Side-chain swaps in a minibinder against Cmr5

The site on Cmr5, a CRISPR type III-B protein from the Terrabacteria group, posed a problem of mixed chemistry. Its helices presented alanines, leucines and aromatic rings alongside glutamines and a lysine, and the neighboring loops were largely polar. A binder had to cover the greasy surface without leaving those polar groups cut off from both water and a partner.

Target sequence: MASRQRTLEQERGNHAWQKVSDIQDKSFRTEYRALVRKLPSHIMLTGLGQTLAFLQAKAGSGSNEHHALERHLSEWVVQELTGKALKESGYSSLLLWILNAQRTTDDYRRATSETLAYVAWLKRFAEALIPENSL

Starting binder, 84 residues: SDDREDQLRLAVRLIVRAAQHAREIEDEEEAEAWRRVVGEIIRALKNVSRELLKELLREIAEDYGVDIDFSDEEIDRYLEAFDS

Predicted complex (target, then binder):
Amino acid sequence: MASRQRTLEQERGNHAWQKVSDIQDKSFRTEYRALVRKLPSHIMLTGLGQTLAFLQAKAGSGSNEHHALERHLSEWVVQELTGKALKESGYSSLLLWILNAQRTTDDYRRATSETLAYVAWLKRFAEALIPENSL
Amino acid sequence: SDDREDQLRLAVRLIVRAAQHAREIEDEEEAEAWRRVVGEIIRALKNVSRELLKELLREIAEDYGVDIDFSDEEIDRYLEAFDS
């Protein structure tokens, strides 16, 4: 269990690094930095489900920071919870995974905990790689 | 079970709040995006009768003090927004 946990933290960090590295070349990079910094509080105040619905609605059909963050969360968290890549999991998003009738209260708690742990890495790397006042 | 009811009520709470946002948002593009989220969540409730869904929507909208009527016509509009 201890070695599994350290490996998970490494994988979580590596995934977050890759995603934030991809963001640094986007026009919405400073908005992404601001959004990821606010996300933990949004989750704590409104819950994971409302936060994910918010990201999806704000994303609309566009290419923006809300879409990017929603995809980053869904890709990592569904993979961690199911053992399958998002595309192979049978779910198009983390929101749909947590709303499935087969989910339990423990599943929702695990999804929330994993999302918060992953966002902590996204926030750390966004602060390191994306200057606050770019442009 | 209690978990099944909790999950259904979670989904219904998200629907009511998303529908409230869709009504309140002035930007039509964003309002439509909220309507699509409502439709997506409703579509995900495949094992829930329309009658049960409407009863829970009424109950939870009332609990939140949200003045939204979830008639069959309104639910169909949300589903159409997502499907299109």
């Amino acid at each position: 269990m201890a070695s599994r946990q350290r490996t998970l933290e490494q994988e979580r960090g590596n995934h977050a690094w890759q995603k934030v590295s991809d963001i640094q070349d986007k026009s919405f990079r400073t908005e992404y930095r601001a959004l990821v910094r606010k996300l933990p509080s949004h989750i704590m105040l409104t819950g994971l489900g409302q936060t994910l619905a918010f990201l999806q609605a704000k994303a609309g059909s566009g290419s923006n920071e809300h879409h990017a963050l929603e995809r980053h969360l869904s890709e990592w968290v569904v993979q961690e919870l199911t053992g399958k890549a998002l595309k192979e999991s049978g779910y198009s998003s983390l929101l749909l995974w947590i709303l499935n009738a087969q989910r339990t209260t423990d599943d929702y708690r695990r999804a929330t905990s994993e999302t918060l742990a992953y966002v902590a890495w996204l926030k750390r790397f966004a602060e390191a790689l994306i200057p606050e006042n770019s442009l | 079970s209690d978990d099944r009811e909790d999950q259904l009520r979670l989904a219904v709470r998200l629907i009511v709040r998303a529908a409230q946002h869709a009504r309140e948002i002035e930007d039509e593009e964003e309002a439509e995006a909220w309507r699509r989220v409502v439709g997506e969540i409703i579509r995900a409730l495949k094992n829930v009768s329309r009658e049960l869904l409407k009863e829970l929507l009424r109950e939870i909208a009332e609990d939140y003090g949200v003045d939204i009527d979830f008639s069959d016509e309104e639910i169909d509009r949300y589903l159409e927004a997502f499907d299109s």

All the structures and binding outcomes here were computed, not measured.

The starting binder met the target with two helices. Helix 1 ran from the target's Thr105 past Leu99 to Gln50, while helix 2 covered the target from Ala53 to Lys58 and also reached Leu96 and Leu99. Each mutant was built on and compared with the best design so far, called the reference.

1. W34F replaced a tryptophan in binder helix 2 that lay against the target's Ala53, Phe54 and Ala57. Owing to this swap, the modelled complex weakened greatly, and the starting design remained the reference. Phe34 still met Phe54 and Ala57 but lost Ala53, which suggested that a single ring was too small for the patch the indole had covered.

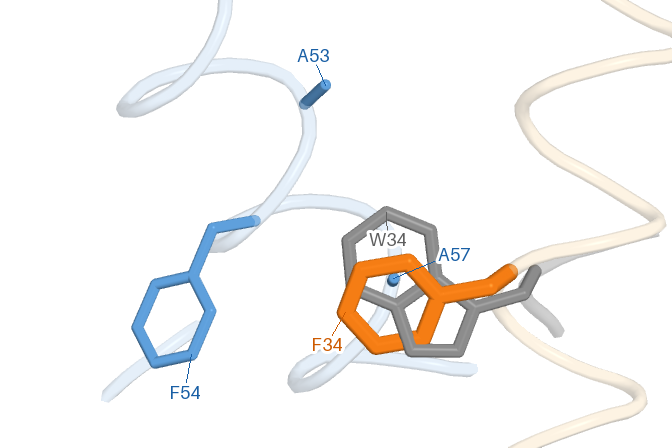
The W34F swap is shown beside target Ala53, Phe54 and Ala57, with the old side chain gray, the new one orange and target residues blue. These views use one predicted model apiece and draw its polar contacts as dashes; the text goes by what most predictions agree on, which may be fewer bonds.

2. D6K and L10F both fell in helix 1, where Asp6 grazed target Thr105 and Leu10 sat against target Leu99 and Tyr108. With the pair applied, predicted binding was sharply reduced. Lys6 found no lasting partner, while Phe10 added target Ile98. Nearby contacts rearranged: binder Gln7 left target Arg103 for Ala101 and the Leu99 backbone, and binder Asp3 and Leu14 lost target Thr104 and Leu99, respectively. The ring may have displaced the helix, though the charge reversal could also have contributed.

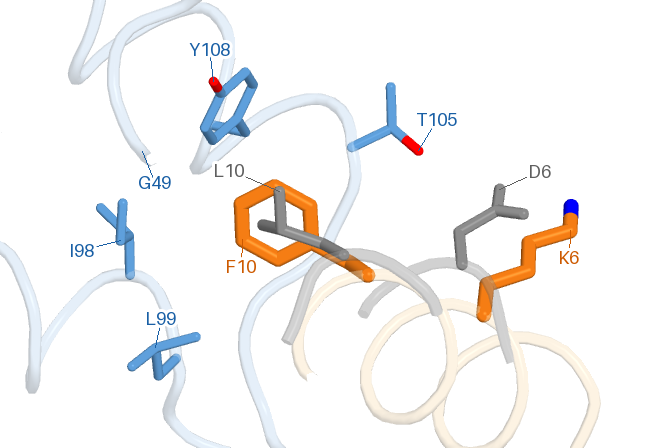
L10F and D6K appear with target residues including Leu99, Thr105 and Tyr108.

3. Q7R and R17G changed two polar residues of helix 1. Gln7 had hydrogen-bonded to the backbone of target Ile98 and leaned on Arg103, and binder Arg17 had rested on target Gln50. After these swaps, the binder was expected to bind far more loosely. Arg7 touched target Arg103 and Thr104 without the hydrogen bond, and Gly17 made no stable contact. Repulsion between the arginines and glycine's poor helix propensity were both plausible causes.

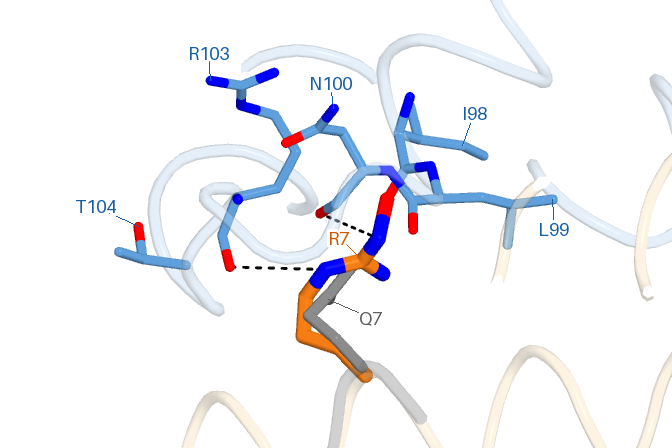
Q7R is shown among target Ile98, Leu99, Asn100, Arg103 and Thr104.

4. Q7F alone put an aromatic ring in place of the glutamine that bonded to the target's Ile98 backbone. The point to note was a large fall in predicted affinity. The mutant could not be placed reliably on the target, so there were no new contacts to read. A rigid ring may have been too bulky beside the target loop.

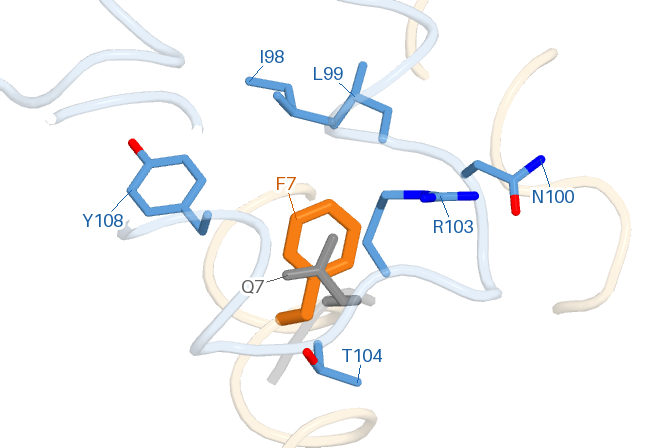
Q7F is shown with target residues including Ile98, Leu99 and Arg103.

5. R36Y replaced a helix 2 arginine that only brushed target Gly60. The short version was much worse predicted binding, with no trustworthy arrangement of the complex. The old residue's marginal contact did not explain so large a loss.

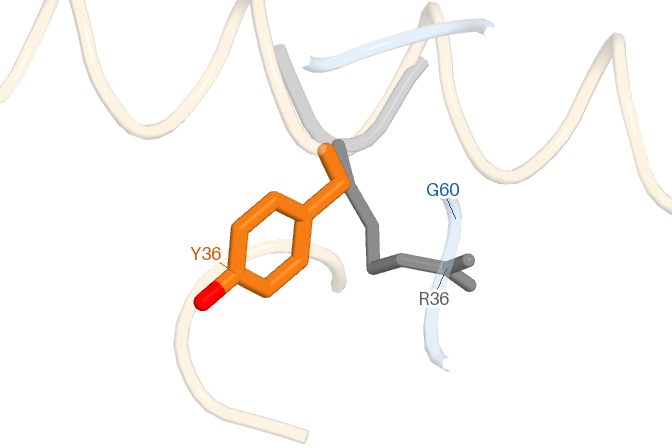
R36Y is shown near target Gly60.

6. Q7I and R17N again replaced the binder glutamine beside target Ile98 and Arg103 and the binder arginine on target Gln50. Owing to the pair, the modelled complex strengthened, and this mutant became the reference. Ile7 gave up the backbone hydrogen bond but nestled against target Leu99, Arg103 and Thr104, while Asn17 only skimmed Gln50. Compact hydrophobic packing may have outweighed the lost bond, although neither swap was tested alone.

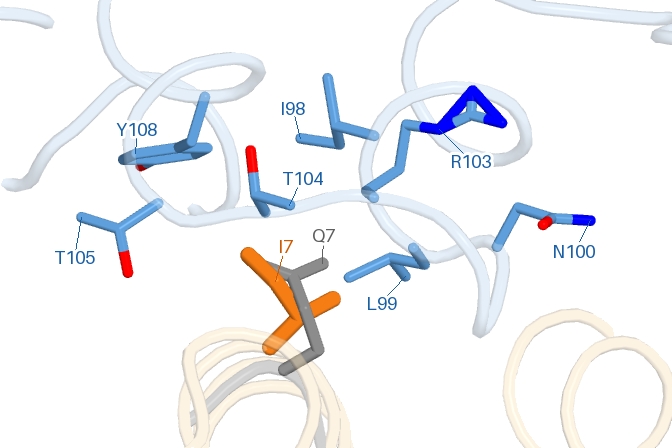
Q7I appears with target residues including Leu99, Arg103 and Thor104.

7. I7F enlarged the new isoleucine, which touched target Leu99, Arg103 and Thor104. With it applied, computed binding was greatly reduced. Phe7 kept only Leu99, and binder Leu10 and Leu14 both lost that residue, although binder Ala44 gained it. The ring seemed to disturb the way its neighbors gathered around this target leucine.

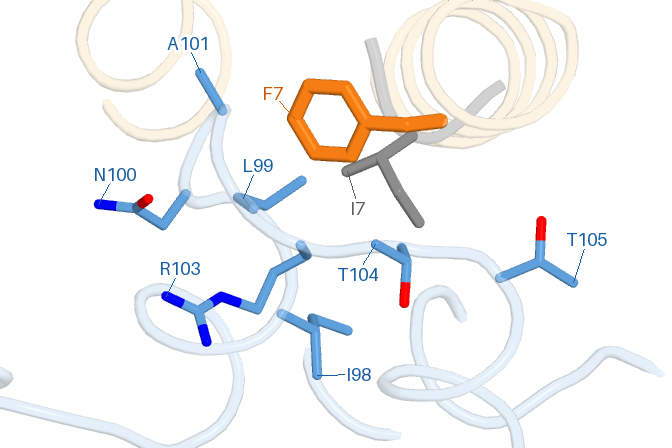
I7F is shown with target residues including Leu99, Arg103 and Thor104.

8. I7K put a flexible, charged side chain into the same niche by target Leu99, Arg103 and Thr104. After the swap, the binder was predicted to hold much more loosely. Lys7 recovered the hydrogen bond to the target's Ile98 backbone and kept Arg103 and Thr104, but lost Leu99. The bond apparently could not pay for poorer hydrophobic packing and a positive charge beside an arginine.

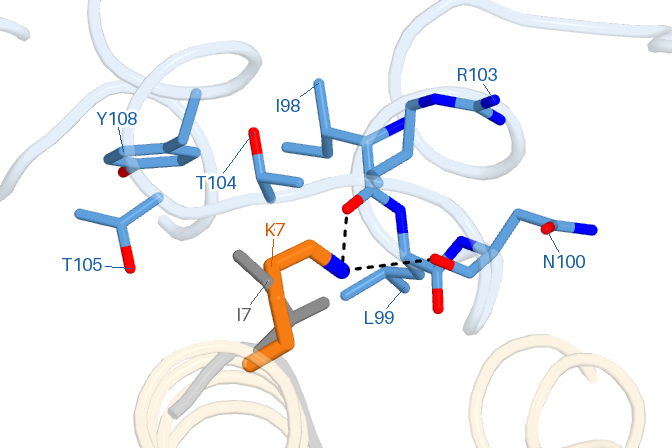
I7K is drawn with target residues including Ile98, Leu99, Arg103 and Thr104.

9. L14I and A33F altered both contact helices. Leu14 had lain against target Gly49, Gln50 and Leu99, and Ala33 against target Ala57. Of note here, predicted affinity dropped steeply, and no dependable pose emerged. Two facing alanines usually mean that helices approach closely, so the phenylalanine may have lacked room, but this mutant alone could not separate the swaps.

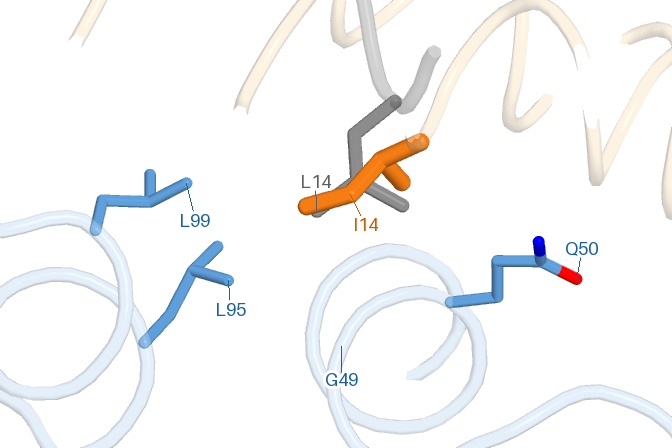
L14I is shown with target Gly49, Gln50, Leu95 and Leu99.

10. L14A cut the binder leucine that spanned target Gly49, Gln50 and Leu99 down to a methyl group. In short, binding was predicted to be far worse, and the binder's position became uncertain. A glycine leaves a hollow on a helix surface, and alanine was probably too short to fill the one at Gly49.

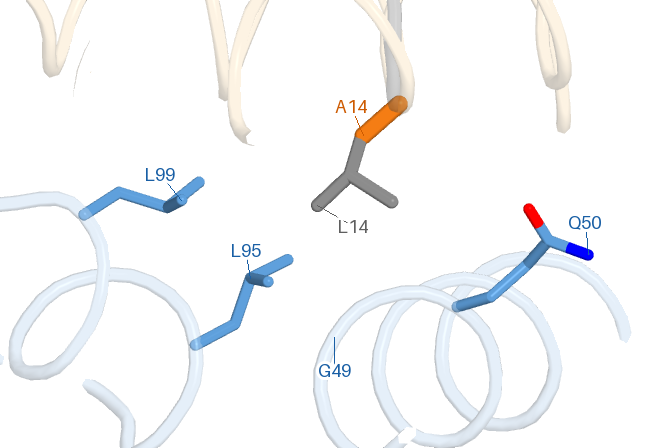
The L14A mutant is laid onto the earlier design's pose, beside target Gly49, Gln50, Leu95 and Leu99.

11. R4F and A33E replaced a helix 1 arginine at the fringe of target Ala101 and Arg103, and the helix 2 alanine facing target Ala57. Owing to these swaps, the computed complex weakened severely. Phe4 settled on Ala101, Glu33 reached target Gly60 as well as Ala57, and binder Asp3 gained a hydrogen bond to the target's Thr105 backbone. These added contacts did not explain the loss, though stripping water from a carboxylate in a tight, nonpolar spot was one possible cost.

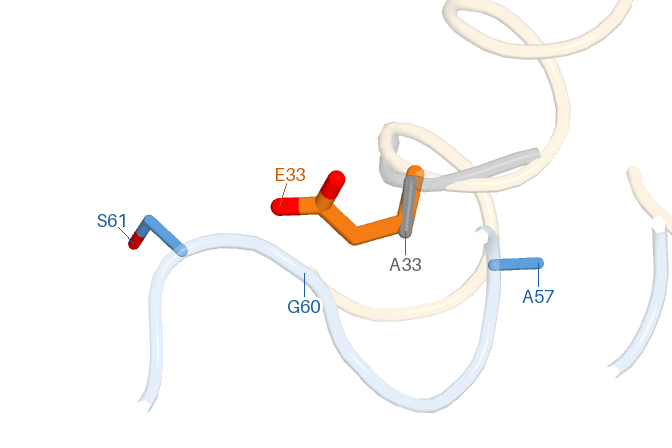
A33E appears beside target Ala57, Gly60 and Ser61.

12. D3E and W34Y changed the binder aspartate that touched target Thr104 and hydrogen-bonded to Thr105, and the tryptophan over target Ala53, Phe54 and Ala57. With both applied, predicted binding was heavily reduced. Glu3 stayed on both threonines and bonded to the Thr105 backbone, whereas Tyr34 retained only Ala57. Given W34F, the smaller ring was the likelier cause.

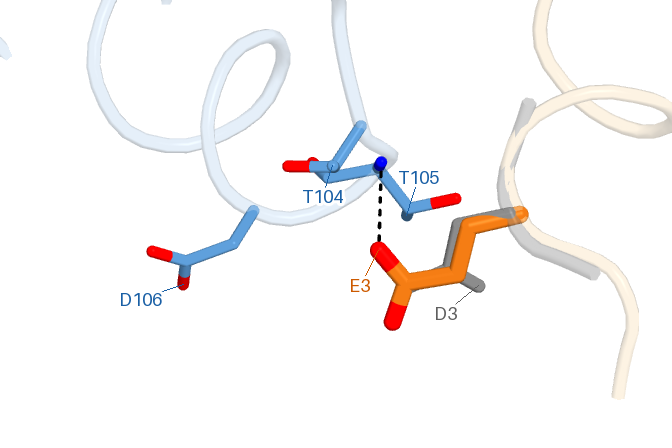
D3E is shown with target Thr104, Thr105 and Asp106.

13. V37A trimmed a helix 2 valine seated among target Ala53, Gln56 and Ala57. After this swap, the binder was expected to bind far more weakly, and the model gave no reliable placement. Removing two methyl groups probably left a gap one helical turn from binder Trp34.

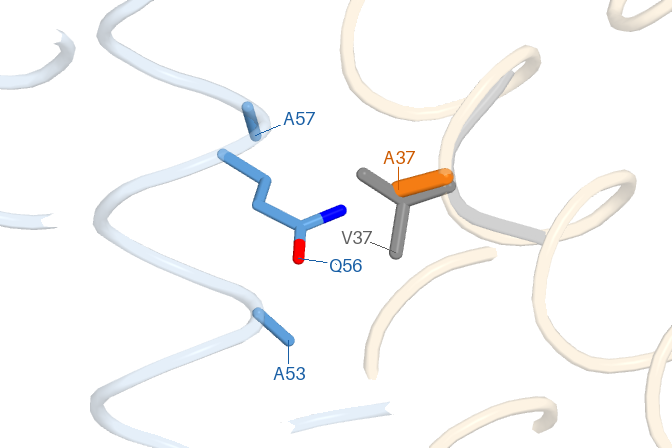
The V37A mutant is laid onto the earlier design's pose, next to target Ala53, Gln56 and Ala57.

14. L14I, now alone, moved the branch point of the side chain facing target Gly49, Gln50 and Leu99. The point to note was improved predicted affinity, and the reference now carried Q7I, L14I and R17N. Ile14 kept the same partners, and binder Ile41 gained target Leu95, perhaps because the helices seated more snugly. This also pointed to A33F as the damaging swap in mutant 9.

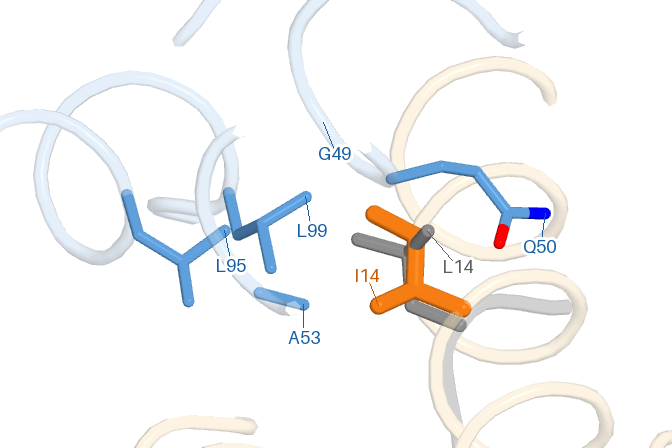
L14I appears among target Gly49, Gln50, Ala53, Leu95 and Leu99.

15. I7F and H21F put two rings on helix 1, replacing the isoleucine against target Leu99, Arg103 and Thr104 and a histidine with no regular target partner. The short version was far worse computed binding. Phe7 touched target Ile98, Leu99, Asn100 and Arg103, while Phe21 stayed unengaged. Binder Leu10 and Ala11 lost Leu99, and binder Asp6 lost target Thr105. Once again, a ring at position 7 seemed to fit at its neighbors' expense.

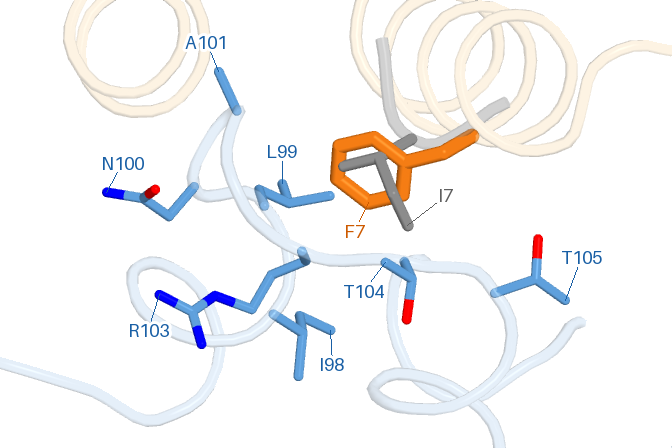
I7F is drawn with target residues including Ile98, Leu99, Asn100 and Arg103.

16. H21F by itself changed only the helix 1 histidine that lay off the interface. The modelled complex stayed about as strong as before, and the swap was not carried forward. Phe21 formed no persistent contact either, which supported I7F as the source of the preceding loss.

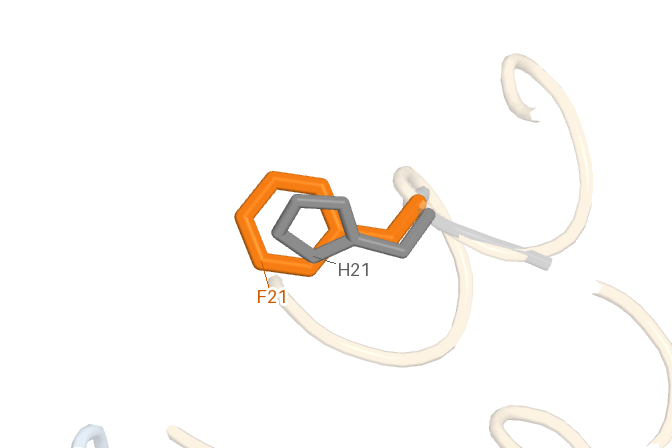
H21F is shown with no target residue close enough to be drawn.

17. D3E alone lengthened the binder aspartate that touched target Thr104 and bonded to both the backbone and side chain of Thr105. With it applied, predicted binding was roughly maintained, and the reference kept Asp3. Glu3 reproduced those interactions, so this edge apparently accepted either acid. That made W34Y the probable liability in mutant 12.

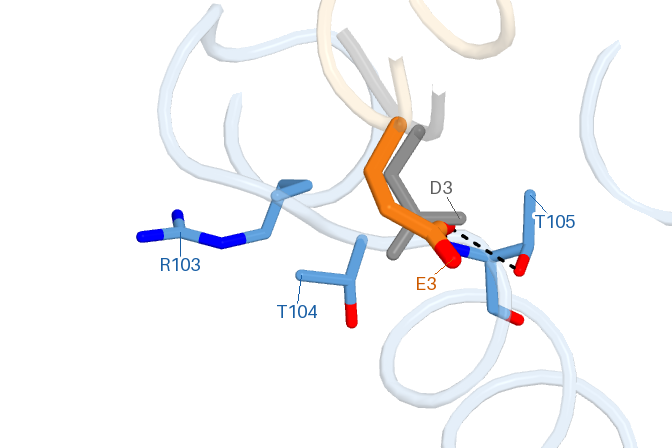
D3E appears beside target Arg103, Thr104 and Thr105.

18. A11M and N17L made helix 1 greasier where, in the reference, Ala11 met target Leu99 and Asn17 now rested on target Gln50. After the pair, the binder was predicted to bind much more loosely, with no credible bound arrangement. Methionine may have overcrowded Leu99, or leucine may have suited the polar Gln50 poorly, and the two effects could not be separated.

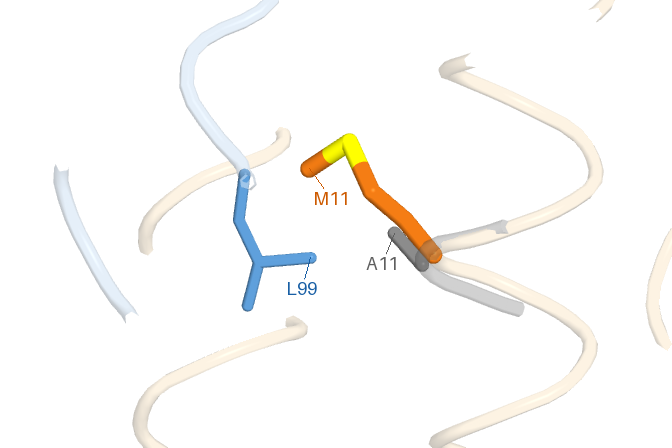
A11M is shown with target Leu99.

The best design overall was mutant 14, carrying Q7I, L14I and R17N. It was predicted to bind far better than the starting binder, and its interface was modelled with confidence.

Final sequence: SDDREDILRLAVRIIVNAAQHAREIEDEEEAEAWRRVVGEIIRALKNVSRELLKELLREIAEDYGVDIDFSDEEIDRYLEAFDS

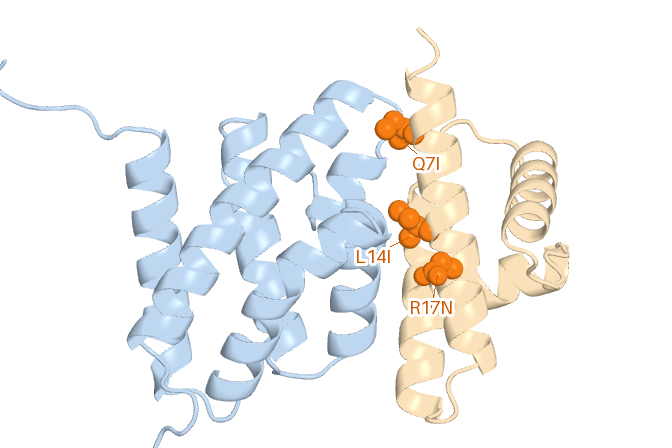
The whole final complex is shown with the target pale blue, the binder pale orange and the side chains that differ from the start as orange spheres.

The predictions favored a binder that surrounded target Leu99 with aliphatic side chains, here Ile7, Leu10, Ala11, Ile14 and Ile41. Isoleucine did best of the residues tried at positions 7 and 14, suggesting that shape mattered as well as hydrophobicity. Over target Ala53 and Ala57, helix 2 did best with the full indole of Trp34, the branched Val37 and a small Ala33.

Polar contacts lined the rim. Either acid at binder position 3 bonded to target Thr105, and binder Asn17 lay on target Gln50. Binder Glu30 formed a salt bridge with target Lys58, and binder Glu40 hydrogen-bonded to target Gln56, though neither glutamate was varied.

The predictions argued against a ring or a positive charge at binder position 7, smaller residues at 14, 34 or 37, bulk at 33 and, for reasons the contacts did not reveal, tyrosine in place of Arg36. Larger residues at 10 and 11 were suspect, but appeared only in paired swaps. Overall, the models favored side chains that filled their own space while leaving their neighbors' packing intact.